Q: What are the two sequences?

A: The target is a thioredoxin-like fold domain-containing protein from Eggerthellales: MGLFGKVFGKEEKKSCCEMEIVEVPEGEQASTTCDCGGACDASGEDLVTLTVLGPGCKRCHQLNDNAQEAAKKANGKVSVDYVTDPAAIANAGIMSTPALLVNGKVVSQGKVLSSDEIASLI

The starting design is a 70-residue minibinder: SDELARKLIRLLRHNAREMRNNLDDYPEEAFIKAADSARRVAREASDESLRRDLRELVKEFEELIEKKRN

Here is the predicted structure of the unmutated complex.
């Protein structure tokens, strides 16, 4: 029985997840390959996206200008978006404008960061 | 959704207060977008009190638009 297959039905056929090993890969334990993430930077992962959110007031424009200056100072690819739609701003969880996101994460609300401050965040 | 409606109401109440006190600091488009957003979200909300609050905000921003144009 046990040794049996029944219950193992599933597995028995084979040996393991152990297993599936059967196709024993060549054994490069690429377990670290996943951290192979190292090789994964192929596409947009180098891109930093700054998002300025606000209804278009003077402070909002100043923050946007500062973000664009920071993007120019950066040596990598930096994109700056400016979002004025209140529903989108609210959906991002913003309660006080102007606000700044870096790659979708809120880094500031309710204040106008300088270009140097923004550059240090990217 | 009703969660977005609650968030938008909170944001727009704050914005309405600042925009009413500083009409010249905001372009007319900001008021129009606020009203449009409130109108859209009001149609999607299911809770009657949220829909009512959003419709009141729409009226408030429309009044501000008229005030700014005059």
């Amino acid at each position: 029985m046990g040794l049996f297959g029944k219950v193992f039905g599933k597995e028995e056929k084979k040996s393991c997840c152990e297993m599936e090993i059967v196709e024993v890969p060549e054994g490069e334990q690429a377990s670290t390959t996943c951290d192979c993430g190292g090789a994964c930077d192929a596409s947009g992962e180098d891109l930093v996206t700054l998002t300025v959110l606000g209804p278009g007031c003077k402070r909002c424009h100043q923050l946007n200008d500062n973000a664009q200056e920071a993007a120019k100072k950066a040596n990598g690819k930096v994109s700056v978006d400016y979002v004025t739609d209140p529903a989108a701003i609210a959906n991002a969880g913003i309660m006080s404008t102007p606000a700044l996101l870096v790659n979708g994460k809120v880094v500031s609300q309710g204040k106008v960061l300088s270009s140097d401050e923004i550059a240090s965040l990217i | 959704s009703d969660e977005l409606a609650r968030k938008l109401i909170r944001l727009l109440r704050h914005n309405a207060r600042e925009m009413r006190n500083n009409l010249d600091d905001y372009p007319e488009e900001a008021f129009i977008k606020a009203a449009d957003s409130a109108r859209r979200v009001a149609r999607e909300a299911s809770d009657e009190s949220l829909r009512r609050d959003l419709r009141e905000l729409v009226k408030e921003f429309e009044e501000l638009i008229e005030k700014k144009r005059n």

All structures and binding effects described here come from computation, not measurement.

Q: What is the site like?

A: The target presents a largely nonpolar patch of Pro86, Ile89, Ala90 and Met95, beside a loop holding Pro55, Gly56 and Cys57. The binder's first helix lays Leu4, Leu8 and Leu11 across the patch, while its Tyr26 and Ala30 meet the loop. From its second helix, Lys33, Ser37 and Arg40 make polar contacts with the target's Thr84 and Asp85.

Q: What does Lys33Arg do in the second helix?

A: Predicted binding is about the same. Lysine hydrogen-bonds to the target's Thr84; arginine keeps that bond and also reaches the backbone of target Pro55. Binder Leu11 loses touch with target Pro86, however, which may offset the gain. The working design is unchanged.

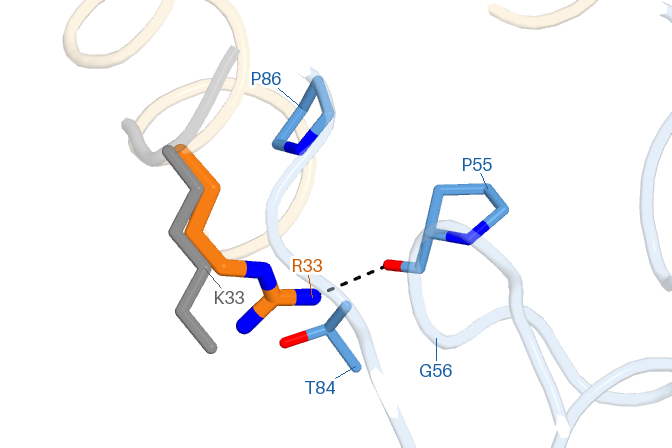
Lys33Arg near the target's Pro55 and Thr84, with the old side chain gray, the new one orange and target residues blue. In every panel, a dashed line is a polar contact in that particular model; the discussion ignores those that don't recur across predictions.

Q: And Leu11Lys, Tyr26Leu and Lys33Ala together?

A: Predicted binding is far weaker, with no reliable bound arrangement, so all are dropped. Leu11 lies against the target's Pro86, Ile89, Ala90 and Met95, where a charge would probably be costly to bury. But Tyr26's ring at target Pro55 and Cys57 and Lys33's hydrogen bond also go, so the blame cannot be assigned.

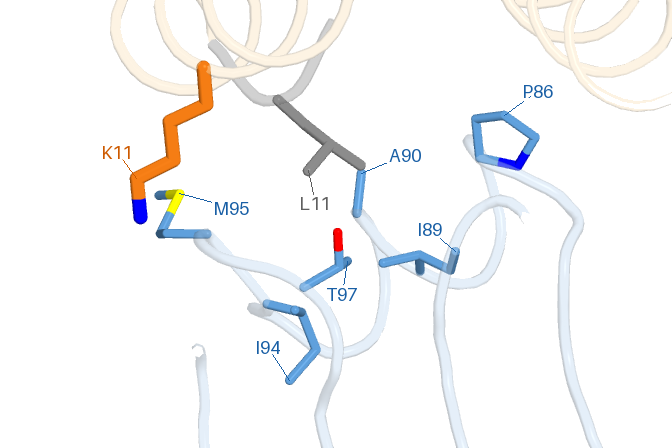
Leu11Lys, laid onto the earlier design's pose, among the target's Pro86, Ile89, Ala90 and Met95.

Q: What about Arg40Met, farther along the second helix?

A: Predicted affinity hardly moves, and the mutation is not kept. Arginine's salt bridge to the target's Asp85 disappears, and methionine finds no lasting contact in its place.

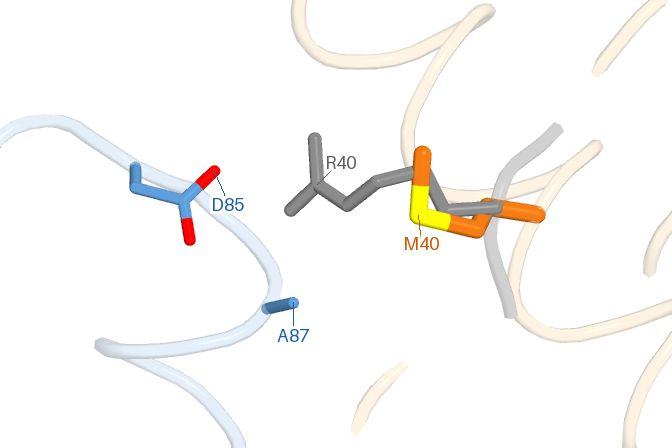
Arg40Met near the target's Asp85 and Ala87.

Q: And Arg40Tyr at the same position?

A: This too leaves predicted binding about level and is set aside. Tyrosine gives up the bridge to target Asp85 without replacing it. That bridge seems to be worth little, perhaps because water competes for charges at the interface's edge.

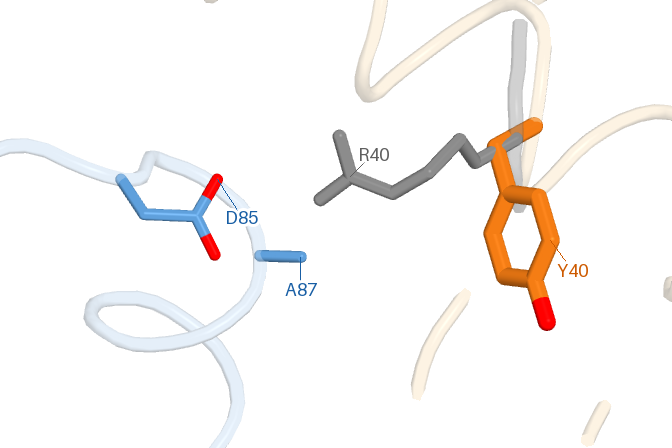
Arg40Tyr near the target's Asp85 and Ala87.

Q: How does Leu8Ile fare in the first helix?

A: It is expected to hurt, so leucine stays. Leucine touches the target's Pro86 and Ala90, whereas isoleucine touches Ala87 and Ala90, and binder Lys7 slips off Ala90. Isoleucine branches closer to the backbone, which may suit this helix and surface less well.

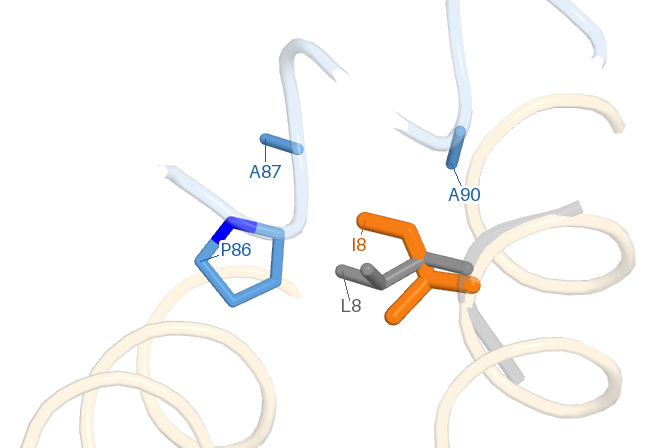
Leu8Ile against the target's Pro86, Ala87 and Ala90.

Q: What happens with Leu4Phe and Arg10Asp in the first helix, plus Tyr26Glu in the loop?

A: Predicted affinity is lower, and none is kept. Phe4 adds the target's Ala87 to leucine's contacts with Ala90 and Asn91. But Asp10 loses arginine's contact with target Met95, and Glu26 keeps Cys57 while losing Pro55. Acidic side chains plausibly cover these nonpolar residues poorly, though the effects are not separated.

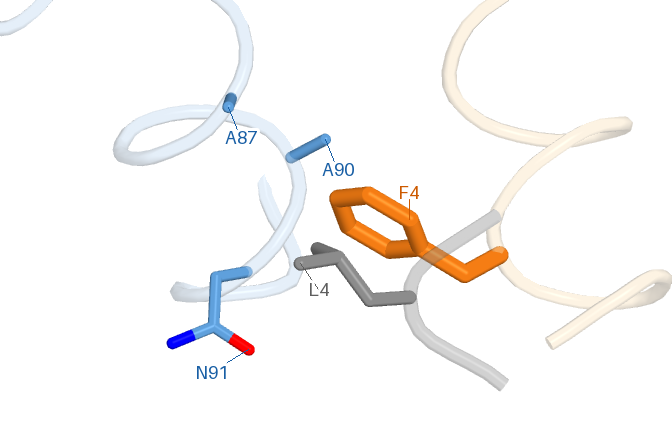
Leu4Phe beside the target's Ala87, Ala90 and Asn91.

Q: What about Leu23Phe in the loop with Ser37Ala in the second helix?

A: Predicted binding is stronger, and both enter the working design. Neither residue at position 23 holds a contact with the target. Ala37 gives up serine's hydrogen bond to target Asp85 but stays against Pro86. Meanwhile binder Asp25 gains a backbone-to-backbone hydrogen bond with target Lys58, and binder Pro27 meets target Gly56, though Leu11 leaves Pro86. A better-seated loop or alanine's preference for helices could be responsible.

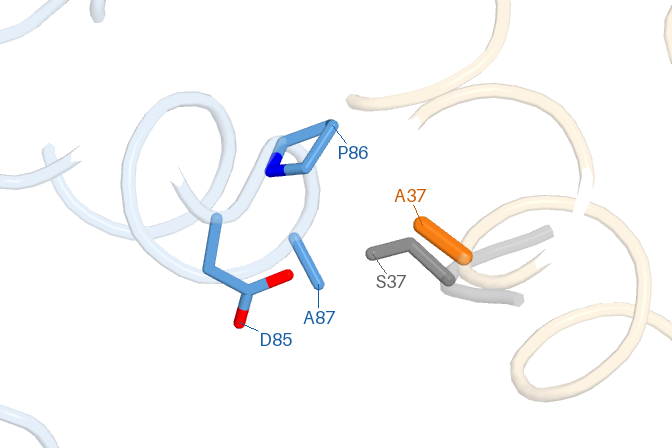
Ser37Ala beside the target's Asp85 and Pro86.

Q: What does Leu8Ile do in this background?

A: Predicted affinity is lower again, and leucine remains. Isoleucine now keeps the target's Pro86 and Ala90 and adds Ala87; binder Leu11 regains Pro86, while Pro27 loses target Gly56. The contacts do not readily explain the decline, but both tests favor leucine's shape.

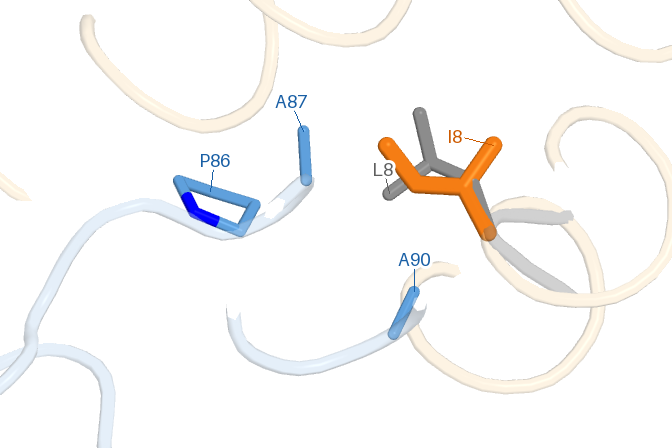
Leu8Ile with the target's Pro86, Ala87 and Ala90.

Q: And Pro27Phe in the binder's loop?

A: It is expected to hurt and is discarded. Proline rests on the target's Gly56, while phenylalanine finds no stable partner. Binder Tyr26 shifts from target Pro55 to Lys58 and His61, Met19 also leaves Pro55, and Asp25's backbone bond breaks. Proline's rigidity probably holds this loop in place.

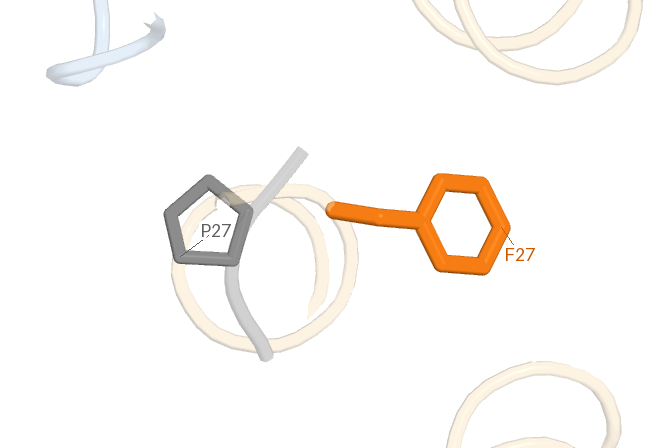
Pro27Phe, with the old binder laid onto the new pose and no target residue close enough to draw.

Q: What do Lys7Glu and Asn15Val do in the first helix?

A: Predicted binding is much weaker, and no dependable pose emerges, so both are dropped. Lys7 lies on the target's Ala90, and Asn15 grazes Thr97. Reversing the charge, or putting a branched nonpolar group beside that threonine, could each be at fault.

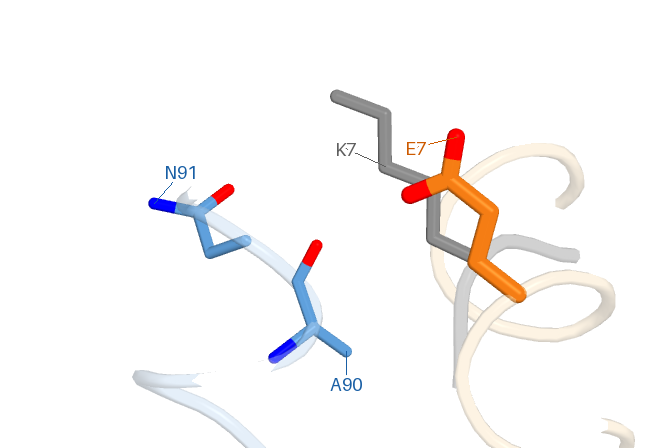
Lys7Glu near the target's Ala90 and Asn91.

Q: What about His14Tyr, in the same helix?

A: Predicted affinity is higher, and Tyr14 joins the working design. Histidine touches the target's Ser96; tyrosine covers Ser96 and Thr97 and hydrogen-bonds to Thr97's backbone. A longer aromatic side chain with a hydroxyl tip seems to suit this loop, even though binder Pro27 loses target Gly56.

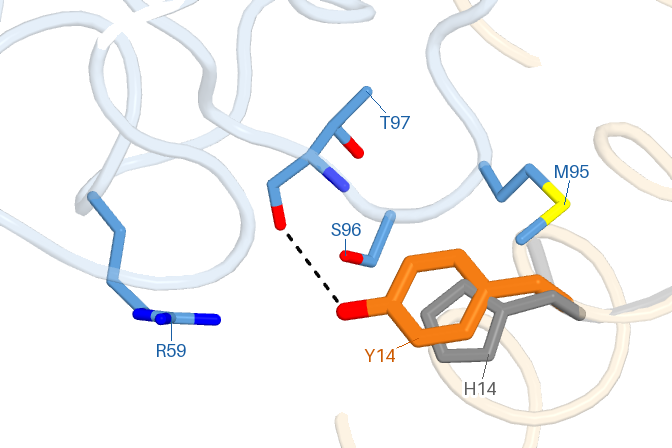
His14Tyr beside the target's Met95, Ser96 and Thr97.

Q: How do Lys7Arg, Lys33Arg and Arg40Met fare together?

A: The combination is expected to help, and all three are carried forward. Arg7 stays on the target's Ala90 and adds a hydrogen bond to Asn91's backbone. Arg33 trades lysine's bond to target Thr84 for one to Pro55's backbone, lying along Thr84 and Pro86. Met40 gives up the Asp85 bridge. The latter two mutations each made little difference earlier, which hints at Arg7, but it is never tested alone.

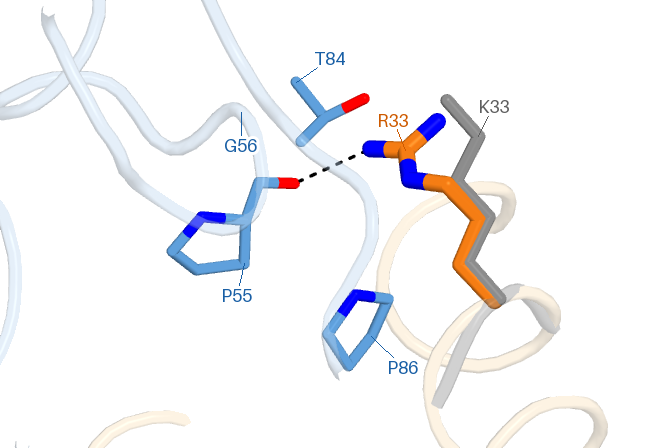
Lys33Arg among the target's Pro55, Thr84 and Pro86.

Q: What does Glu63Ala do in the third helix?

A: Predicted binding is essentially unchanged, so glutamate stays. Neither residue engages the target, and although binder Arg10 drifts off target Met95, that has no evident cost.

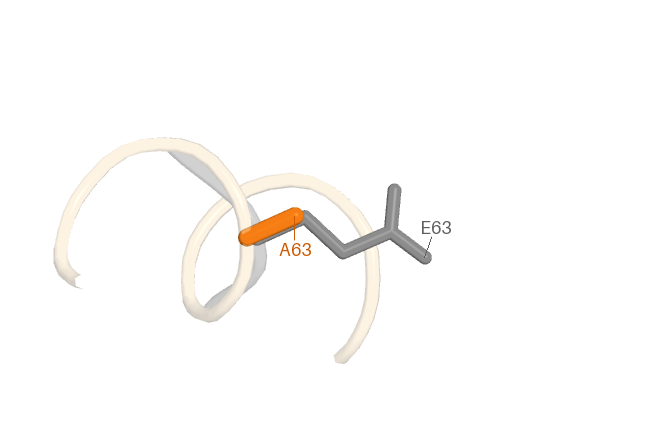
Glu63Ala, with no target residue close enough to draw.

Q: And Asn15His in the first helix?

A: Predicted binding is weaker, and the working design keeps asparagine. Asn15 by now hydrogen-bonds to the target's Thr97. Histidine does so too and also touches Pro55, so the contacts leave the loss unexplained.

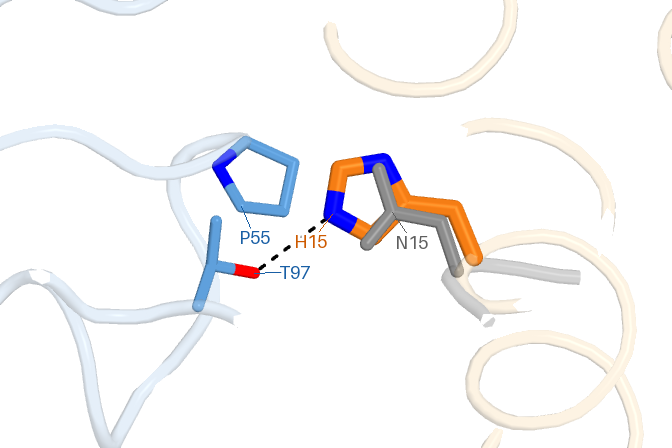
Asn15His with the target's Pro55 and Thr97.

Q: What about Asn21Arg, Asp36Arg and Val58Ala, one in each helix?

A: Together they have no clear effect on predicted affinity and are not adopted. None of these positions holds on to the target before or after, so the added positive charge has no direct partner there.

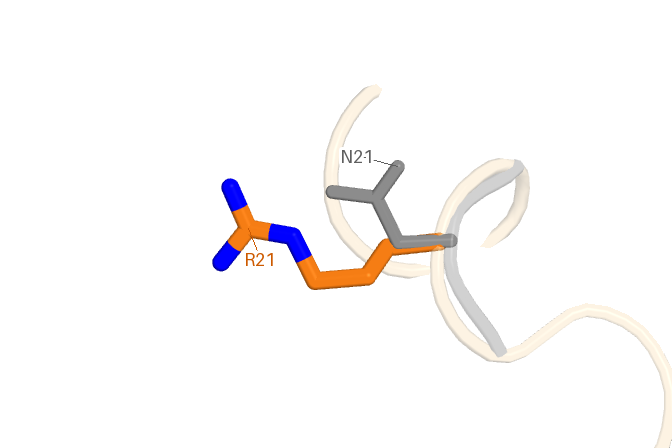
Asn21Arg, with no target residue close enough to draw.

Q: What if Asn15His comes with Phe31Met in the second helix?

A: Predicted binding stays about level, and neither is kept. His15 again bonds to the target's Thr97 and touches Pro55, while binder Met19 leaves Pro55. Position 31 has no lasting target contact either way. Methionine might compensate from within the binder, so histidine's cost appears to depend on its surroundings.

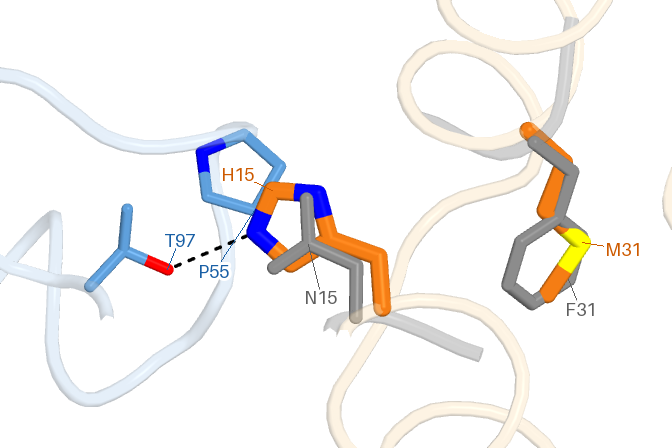
Asn15His and Phe31Met, with the target's Pro55 and Thr97.

Q: And Ala34Ser in the second helix, with Arg55Tyr and Val58Ala in the third?

A: Predicted affinity is far lower, so all are rejected. Binder position 34 only brushes the target's Pro86 as either residue, and the other two make no steady contact. Binder Arg10 loses target Met95, but that was tolerated earlier. The contacts offer little explanation; disturbed packing within the binder is one possibility.

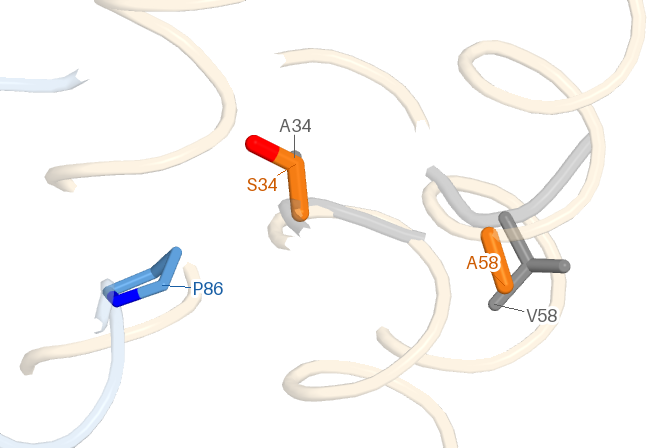
Ala34Ser and Val58Ala, with the target's Pro86.

Q: What happens with the reversals Arg7Lys, Tyr14His and Arg33Lys?

A: They are expected to hurt greatly, and the working design stands. The hydrogen bonds to the backbone at the target's Asn91, Thr97 and Pro55 all vanish. Lys7 still touches Ala90 and Lys33 bonds to Thr84, but His14 only skims Met95, Ser96 and Thr97. This supports the value of the longer side chains as a group.

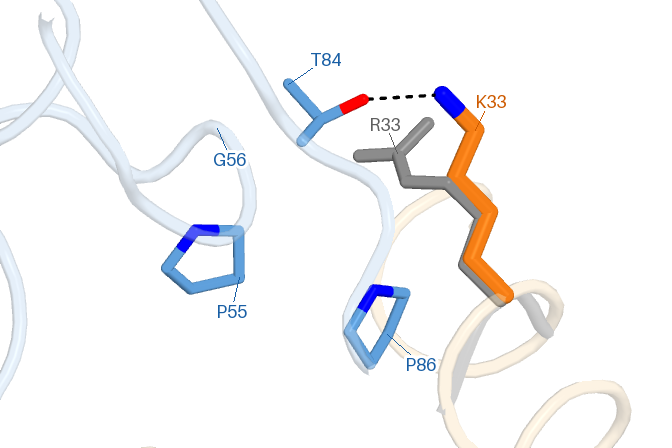
Arg33Lys near the target's Pro55, Thr84 and Pro86.

Q: What does Arg10Leu do in the first helix?

A: Predicted binding is much the same, and arginine stays. Both side chains lie against the target's Met95, suggesting that arginine uses its hydrocarbon stem here and its charge matters little.

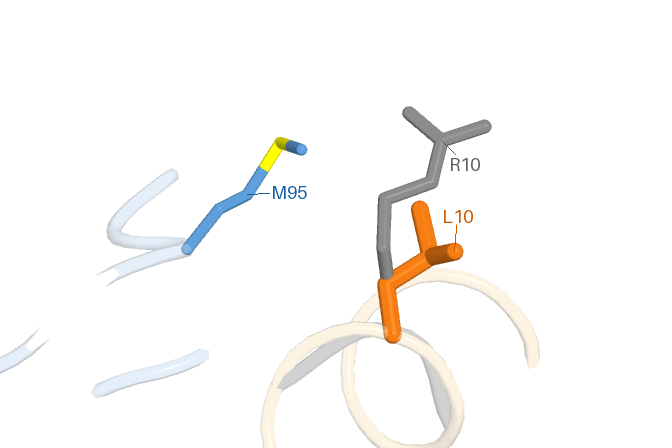
Arg10Leu against the target's Met95.

Q: Which design is best overall?

A: The working design carrying Lys7Arg, His14Tyr, Leu23Phe, Lys33Arg, Ser37Ala and Arg40Met. Its predicted binding is far stronger than the starting design's, and its interface is modelled with confidence.

Its sequence is: SDELARRLIRLLRYNAREMRNNFDDYPEEAFIRAADAARMVAREASDESLRRDLRELVKEFEELIEKKRN

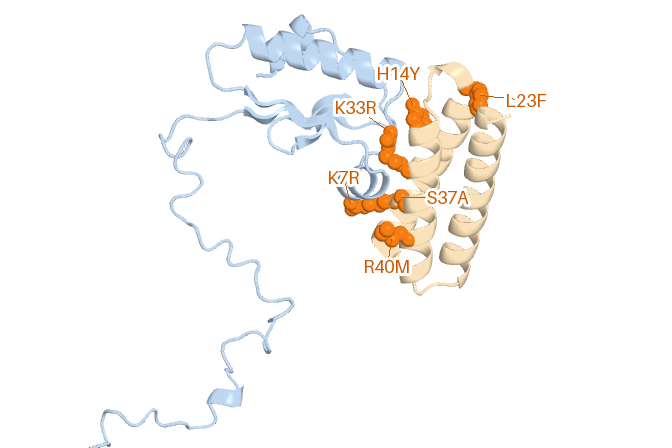
The final complex, with the target pale blue, the binder pale orange and side chains that differ from the start as orange spheres.

Q: What does this target want from a binder?

A: The predictions favor nonpolar cover for the target's Pro86, Ile89, Ala90 and Met95, supplied by the binder's Leu8 and Leu11, with Ala37 alongside. Around that, they favor long side chains that reach the target's backbone: Tyr14 to Thr97, with the clearest individual support, and, as part of a group, Arg7 to Asn91 and Arg33 to Pro55. They also favor keeping binder Asn15 beside target Thr97, and a loop with Pro27 that holds Tyr26 against target Pro55 and Cys57. The salt bridge from binder position 40 looks dispensable, and position 10 accepts arginine or leucine.

The predictions disfavor isoleucine at binder position 8, phenylalanine at 27 and, less consistently, histidine at 15. Lysine at 11, acidic residues at 7, 10 or 26, and the Ala34Ser, Arg55Tyr and Val58Ala combination also call for caution, though that evidence comes only from steps with several mutations.